Scientist: The surface our nanobody covers combines a helix, several strands and nearby loops of a peptidase C51 domain-containing protein.

The target is: MVQAPQQEPSFFENFQSGFQGGFQSGFSAGSGLVSRARQFVGQTAHQVGVRSTLWCSAFLRKLTGRDDVDDRALSWEKRPHIAPQVGAIVTMGRRGGGHVGVVSGFDKSGNPVVISGNGGGHRVTEHVYPRSRIRAWVSAS

The starting nanobody is: QLQLVESGGGLVQAGGSMRLSCAASRNIEDYLTGWHRQAPGKQRELVAKIGLLSIIYADSVKGRFTISRDNTKNTVYLQMNSLKVEDTAVYYCAALDFKTDKIYWGQGTQVTVSS

Predicted starting complex, target first:
């Protein structure tokens, strides 16, 4: 029998002390956003401080400070469209209203690696998505 | 059903180096993996975590510790350099399965840094 610790949150809570003012104007938009998003990988909506249902857009709104989009994932598609690149916001179709995340890299086949809230298991995830699933590539800034 | 087994701990003098290994019982490429530690009388704290492209360190170890992962060997490593007495702790390997939201922990390996 694997003996698991009773305390689960420490794996996921380390970020709070170092990132509490993390929406700083001092970061460049692309590198700052991806760096901020990476800090949250593995955290729940509660740990991030956003609502716990349909929260992928809320996650990015918190990280970017944007108020010209709403909590619907596909609302991001109205932002300026850009070429595929690290730091782009990507939208995808999904049951219940779509999905949205930030590109942290690309795999060898050119598929984006995407950091997103509500990406599976109720946590911020970092997963490869097929390019064919991407609806739009938009600017975070 | 994922099992994690740490190795490489032991006694080391301050300023020394040590490498920890964590062998996983299956492929861990899609897991968020990392190392935590628990010093006597303290709460367990994150040391480092590594995902698909993300690598994050606790502030107390930045520049001294390096996490890496070899997915072909299902193994996560922690290279610890410039060790200090305050690094003395039991070090635990952990893996988060995003698909099931389960967290798996190893049994721990003792690291003791003597002055």
């Amino acid at each position: 029998m694997v003996q698991a610790p009773q305390q689960e949150p420490s794996f996921f809570e380390n970020f709070q002390s170092g990132f509490q003012g993390g929406f700083q104007s001092g970061f460049s938009a692309g590198s700052g956003l991806v760096s901020r998003a990476r800090q949250f990988v593995g955290q729940t909506a509660h740990q991030v401080g956003v609502r716990s249902t349909l929260w992928c857009s809320a996650f990015l709104r918190k990280l970017t400070g944007r108020d010209d989009v709403d909590d619907r994932a596909l609302s991001w598609e109205k932002r300026p469209h850009i070429a595929p690149q690290v730091g782009a916001i990507v939208t995808m179709g999904r049951r219940g209203g779509g999905h949205v995340g930030v590109v942290s890299g690309f795999d060898k086949s050119g598929n984006p690696v995407v950091i997103s809230g509500n990406g599976g298991g109720h946590r911020v995830t970092e997963h490869v998505y097929p390019r064919s699933r991407i609806r739009a590539w938009v600017s975070a800034s | 059903q994922l099992q994690l087994v740490e190795s490489g701990g032991g006694l080391v003098q301050a300023g020394g180096s040590m490498r920890l290994s964590c062998a996983a019982s299956r492929n861990i490429e899609d897991y968020l993996t990392g190392w935590h530690r628990q010093a006597p009388g303290k709460q367990r704290e994150l040391v480092a975590k590594i995902g698909l492209l993300s690598i994050i360190y606790a502030d107390s170890v930045k520049g001294r510790f390096t996490i890496s992962r070899d997915n072909t060997k299902n193994t996560v490593y922690l290279q610890m350099n410039s060790l200090k007495v305050e690094d003395t702790a039991v070090y635990y390997c952990a893996a988060l399965d995003f698909k099931t939201d389960k967290i798996y922990w190893g049994q721990g390996t003792q690291v003791t840094v003597s002055s």

Numbering is sequential along each chain, with no antibody scheme. What is our evidence?

Colleague: Structures and binding effects alike are computed, with nothing measured.

Scientist: Take G to Y at binder position 34, in CDR1, where glycine has no lasting target contact.

Colleague: Predicted binding is stronger, so this variant becomes the reference, the design we build on and compare against. The tyrosine makes no steady contact either, but the pose shifts: binder K49 gains a hydrogen bond to the target's Q39 backbone, while contacts with target S10 and F12 are lost. The benefit may be indirect.

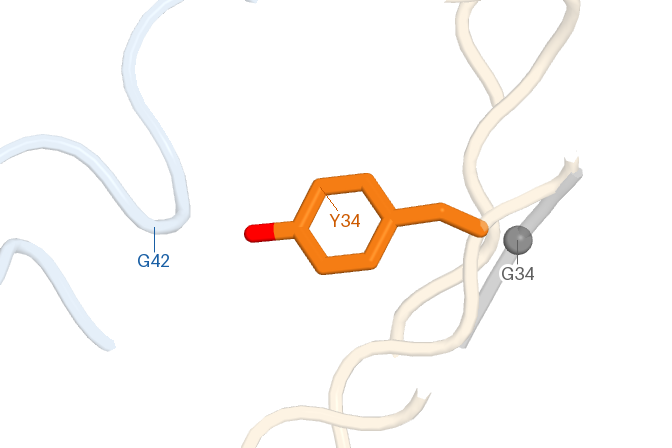
G to Y at position 34 near target G42, with the old side chain gray, the new one orange and target residues blue. Each close-up shows one of several predicted models, with close polar atoms joined by dashes; some don't hold up in repeat predictions, and the text doesn't count them.

Scientist: What about S to I at 54 with L to I at 96? In CDR2, the serine touches target R38 and hydrogen-bonds to E126 through both backbone and side chain. The CDR3 leucine rests against target R123.

Colleague: Computed binding goes down sharply, and no reliable pose emerges. Losing the serine hydroxyl is a plausible cause, though neither substitution is isolated.

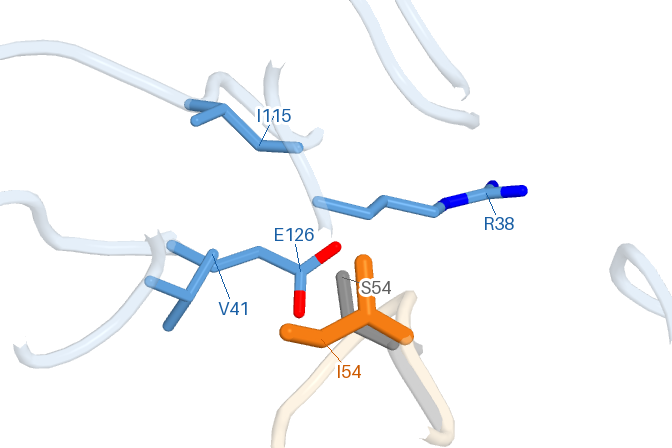
S to I at position 54, overlaid on the earlier pose beside target R38 and E126.

Scientist: And L to Y at 52 with L to E at 96? The CDR2 leucine touches target V113, E126 and H127, and its backbone bonds to E126. Position 96 again starts against target R123.

Colleague: Predicted binding is far weaker. With no dependable pose, contacts cannot tell us which substitution is responsible. Putting glutamate near an arginine does not guarantee a useful salt bridge.

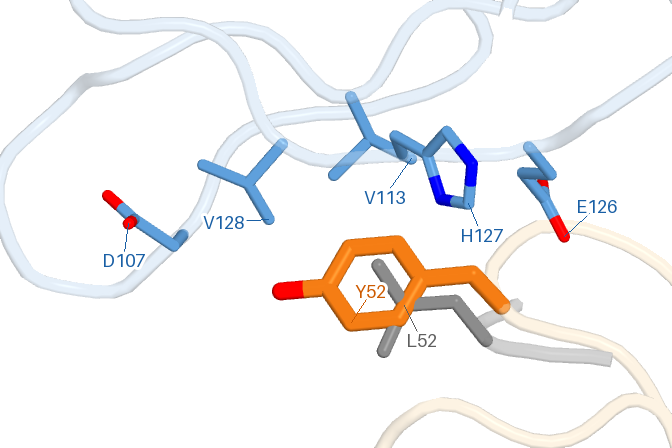
L to Y at position 52, overlaid on the earlier pose near target V113, E126 and H127.

Scientist: Suppose that same L to Y at 52 comes with Y to H at 57, a CDR2 position without steady target contact.

Colleague: That is expected to enhance affinity, and both substitutions enter the reference. Binder Y52 keeps the backbone bond and its packing against target V113 and E126, but trades H127 for V128. Binder H57 makes no steady contact, while a shifted pose brings binder Y34 against target F11 and F12. The larger ring at 52 may suit the two valines, but the credit belongs to the pair.

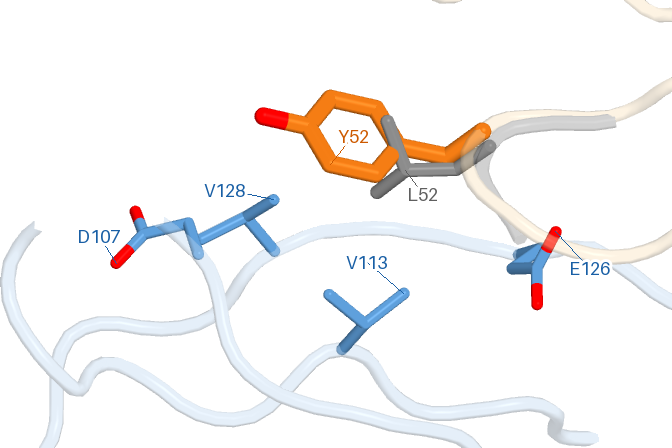
L to Y at position 52, with target V113, E126 and V128.

Scientist: How does A to F at 58 fare? This CDR2 alanine has no regular partner on the target.

Colleague: Computed binding drops steeply, leaving no trustworthy pose. The contacts don't explain it; perhaps the bulky ring disturbs the binder's local structure.

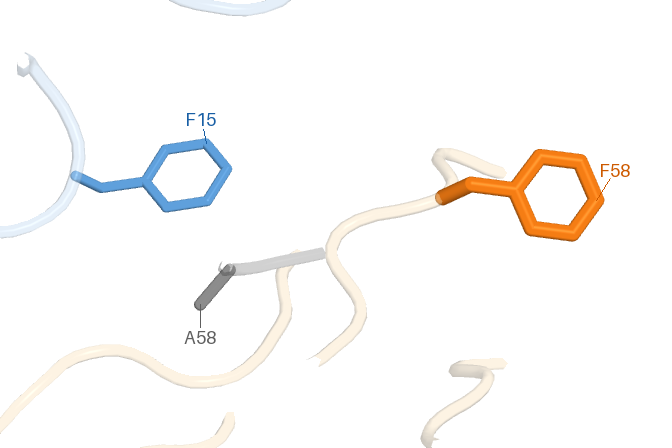
A to F at position 58, overlaid on the earlier pose near target F15.

Scientist: Consider K to H at 49, in CDR2. The lysine touches target F15 and hydrogen-bonds to the backbone of Q39 and V41.

Colleague: This is expected to reduce affinity greatly, and the binder's placement becomes uncertain. Histidine, shorter and mostly uncharged, probably cannot reach and satisfy those backbone carbonyls as lysine does.

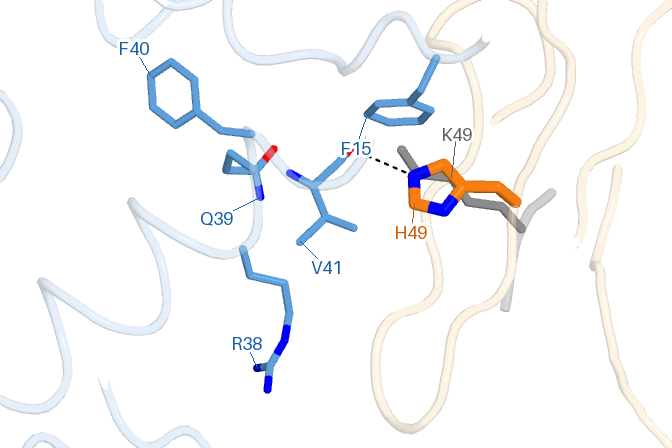
K to H at position 49, with target F15, Q39 and V41.

Scientist: What of Y to V at 52 with S to Y at 54? The tyrosine lies against target V113, E126 and V128, and the serine now hydrogen-bonds to target R38 and E126.

Colleague: Predicted binding is much weaker, without a convincing pose. Valine may cover too little of the strands, or tyrosine may crowd the serine's small polar site.

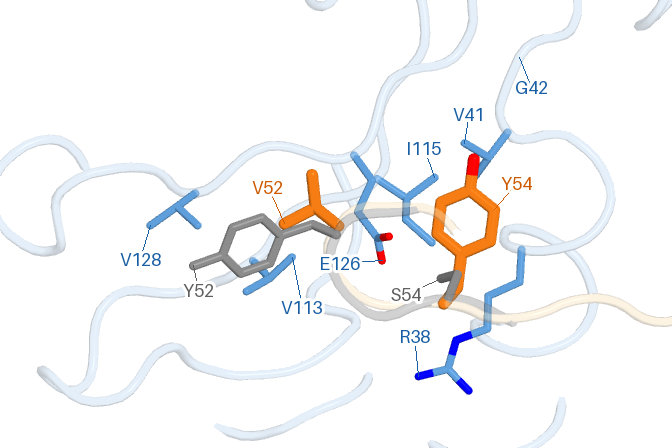
Y to V at 52 and S to Y at 54, overlaid on the earlier pose near target R38, V113 and E126.

Scientist: And L to Q at 32? That CDR1 leucine sits against target V41.

Colleague: Computed binding goes down a long way. Glutamine still touches V41 and even hydrogen-bonds to its backbone, but the pose shifts. Although CDR3 gains contacts, binder Y34 loses target F11 and F12. The new bond may not repay the cost of stripping water from an amide.

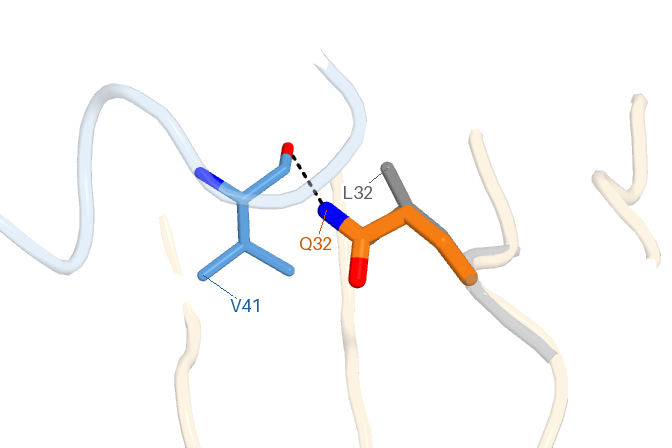
L to Q at position 32, beside target V41.

Scientist: Take Y to P at 34 with F to A at 98. The tyrosine touches target F11 and F12, and the CDR3 phenylalanine touches target T125 and H127.

Colleague: Together they are expected to reduce affinity severely. Proline makes no steady contact, and alanine retains only T125. Lost aromatic packing could matter, as could backbone strain from proline.

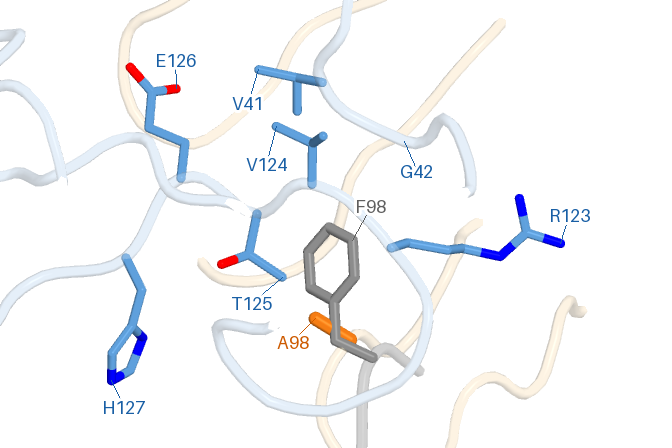
F to A at position 98, with target V41, T125 and H127.

Scientist: What if F to S at 98 comes alone, replacing that ring against target T125 and H127?

Colleague: Again, predicted binding is far weaker. Serine only grazes target G120, G121, T125 and H127, and in the shifted pose binder D101 stops packing against target R123. This suggests the site needs a large hydrophobic side chain.

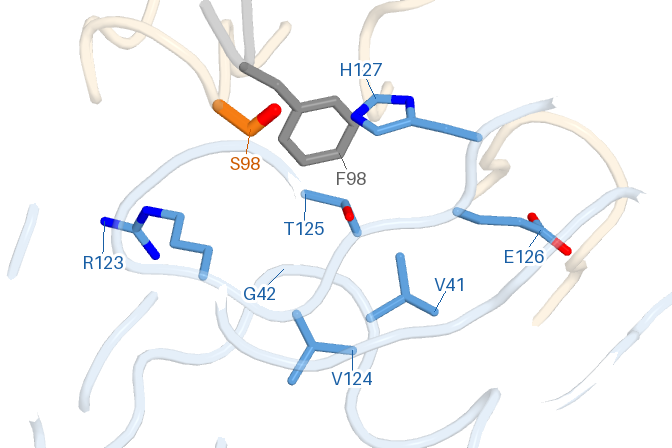
F to S at position 98, with target R123, T125 and H127.

Scientist: How about Y to M at 34 with I to V at 56? The tyrosine meets target F11 and F12, and the CDR2 isoleucine meets target F15, R38 and Q39.

Colleague: Computed binding goes up, making this the reference. Methionine has no steady contact, and valine keeps R38 and Q39. As the pose shifts, binder L53 gains target S104 and binder W105 leaves target F11. Slimmer side chains may let CDR2 settle better, though their separate effects are unknown.

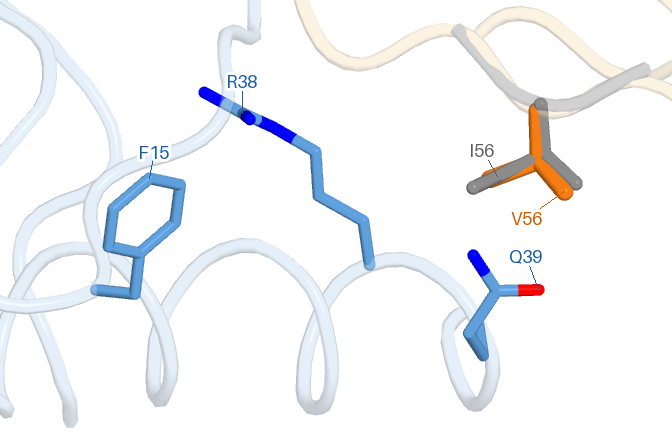
I to V at position 56, with target F15, R38 and Q39.

Scientist: Consider L to G at 53 with F to Y at 98. The CDR2 leucine covers target S104, G105, V113 and E126, with a backbone bond to E126. The phenylalanine now touches target V41, T125 and H127.

Colleague: Predicted binding weakens greatly, and no clear pose remains. Glycine probably sacrifices packing and loosens the loop, so we cannot judge the added hydroxyl at 98 separately.

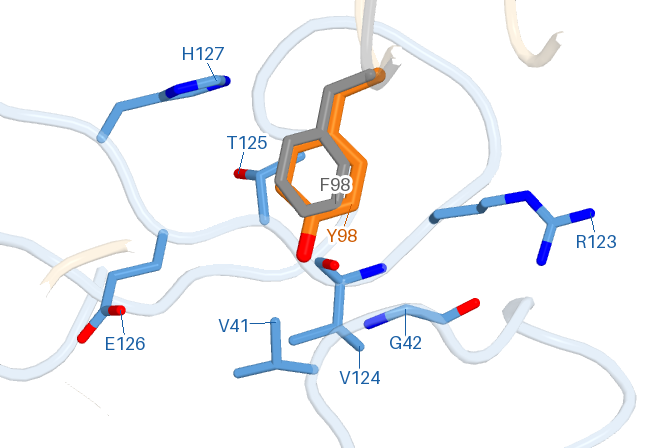
F to Y at position 98, overlaid on the earlier pose near target V41, T125 and H127.

Scientist: And K to N at 49 with L to T at 53? The lysine bonds to the target backbone at Q39 and V41, and the leucine covers that same strand patch.

Colleague: Computed binding falls heavily, with no reliable placement. Asparagine may be too short for those bonds, and threonine offers less nonpolar surface. Either could account for it.

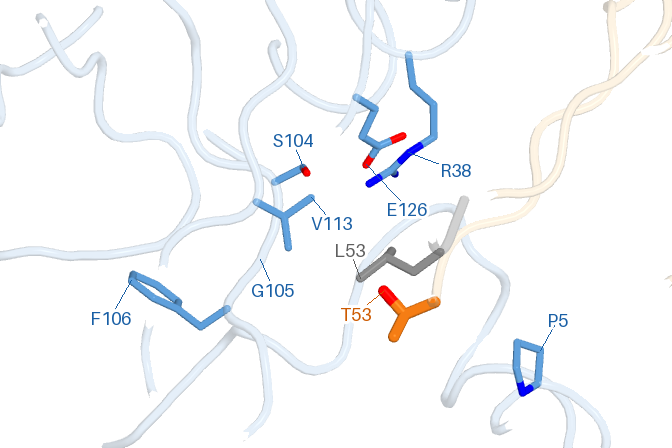
L to T at position 53, with target S104, G105, V113 and E126.

Scientist: What about Y to P at 52 alone? The tyrosine contacts target V113, E126 and V128, and its backbone bonds to E126.

Colleague: Expect a large reduction in affinity. Proline holds no steady contact, the pose moves, and binder L53 loses target S104, G105 and its own backbone bond to E126. Proline lacks an amide hydrogen and restricts the backbone, which likely disrupts pairing with the target strand.

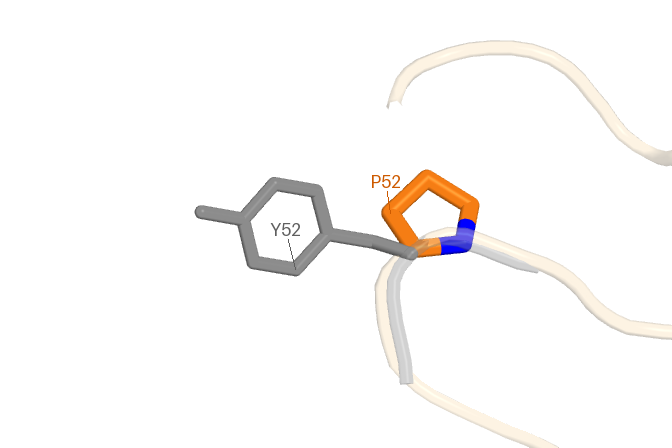
Y to P at position 52, with no target residue close enough to draw.

Scientist: Take L to I at 53 with V to W at 56. The leucine touches target S104, G105, V113 and E126, and the valine touches target R38 and Q39.

Colleague: Predicted binding is essentially unchanged, so the reference stays. In a shifted pose, isoleucine stops packing against E126 but keeps the backbone bond and the other contacts, while tryptophan touches only Q39. Preserving a hydrophobic side chain at 53 may make the pair tolerable.

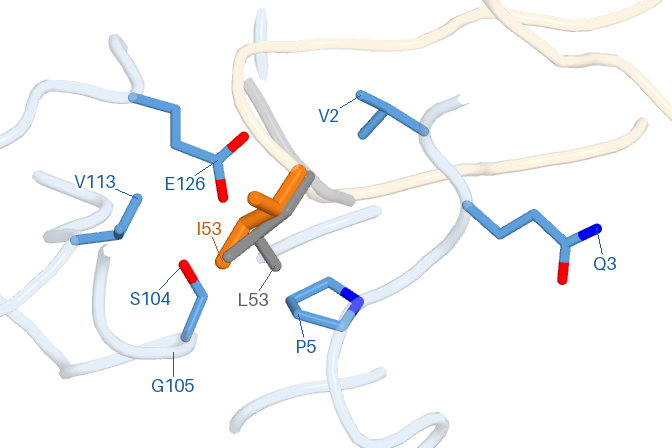
L to I at position 53, with target S104, G105, V113 and E126.

Scientist: Which design comes out best overall?

Colleague: The one carrying M34, Y52, V56 and H57. Its predicted binding is far stronger than the starting nanobody's, and its interface is modelled with confidence.

Its sequence is: QLQLVESGGGLVQAGGSMRLSCAASRNIEDYLTMWHRQAPGKQRELVAKIGYLSIVHADSVKGRFTISRDNTKNTVYLQMNSLKVEDTAVYYCAALDFKTDKIYWGQGTQVTVSS

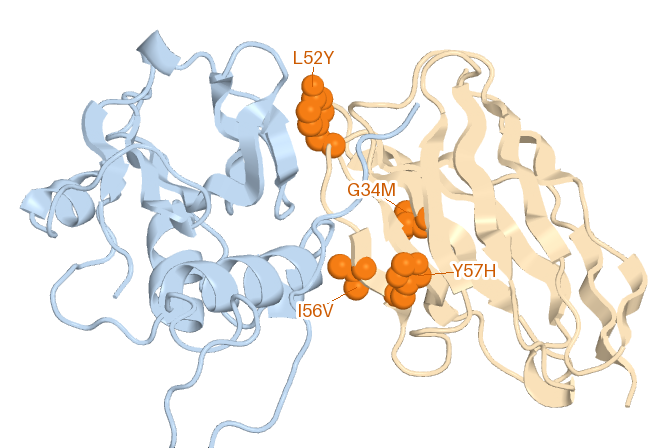
The final complex, with the target pale blue, the binder pale orange and side chains that differ from the start as orange spheres.

Scientist: So what does this target want from a binder?

Colleague: The predictions favor a CDR2 whose backbone at 52 to 54 hydrogen-bonds to target E126. Around those bonds, they favor tyrosine at 52 against the target's valines, leucine or possibly isoleucine at 53, and a small serine at 54 bonding to target R38 and E126. Lysine at 49 reaches the target backbone, and leucine at 32 covers target V41. In CDR3, phenylalanine at 98 lies against target T125 and H127, while binder L96 and D101 engage target R123, the aspartate through a salt bridge.

Binder positions 34 and 56 appear more accommodating. The predictions argue against proline at 52, histidine at 49, a bulky ring at 58, and giving up hydrophobic packing for glutamine at 32 or serine at 98, even where a new hydrogen bond forms.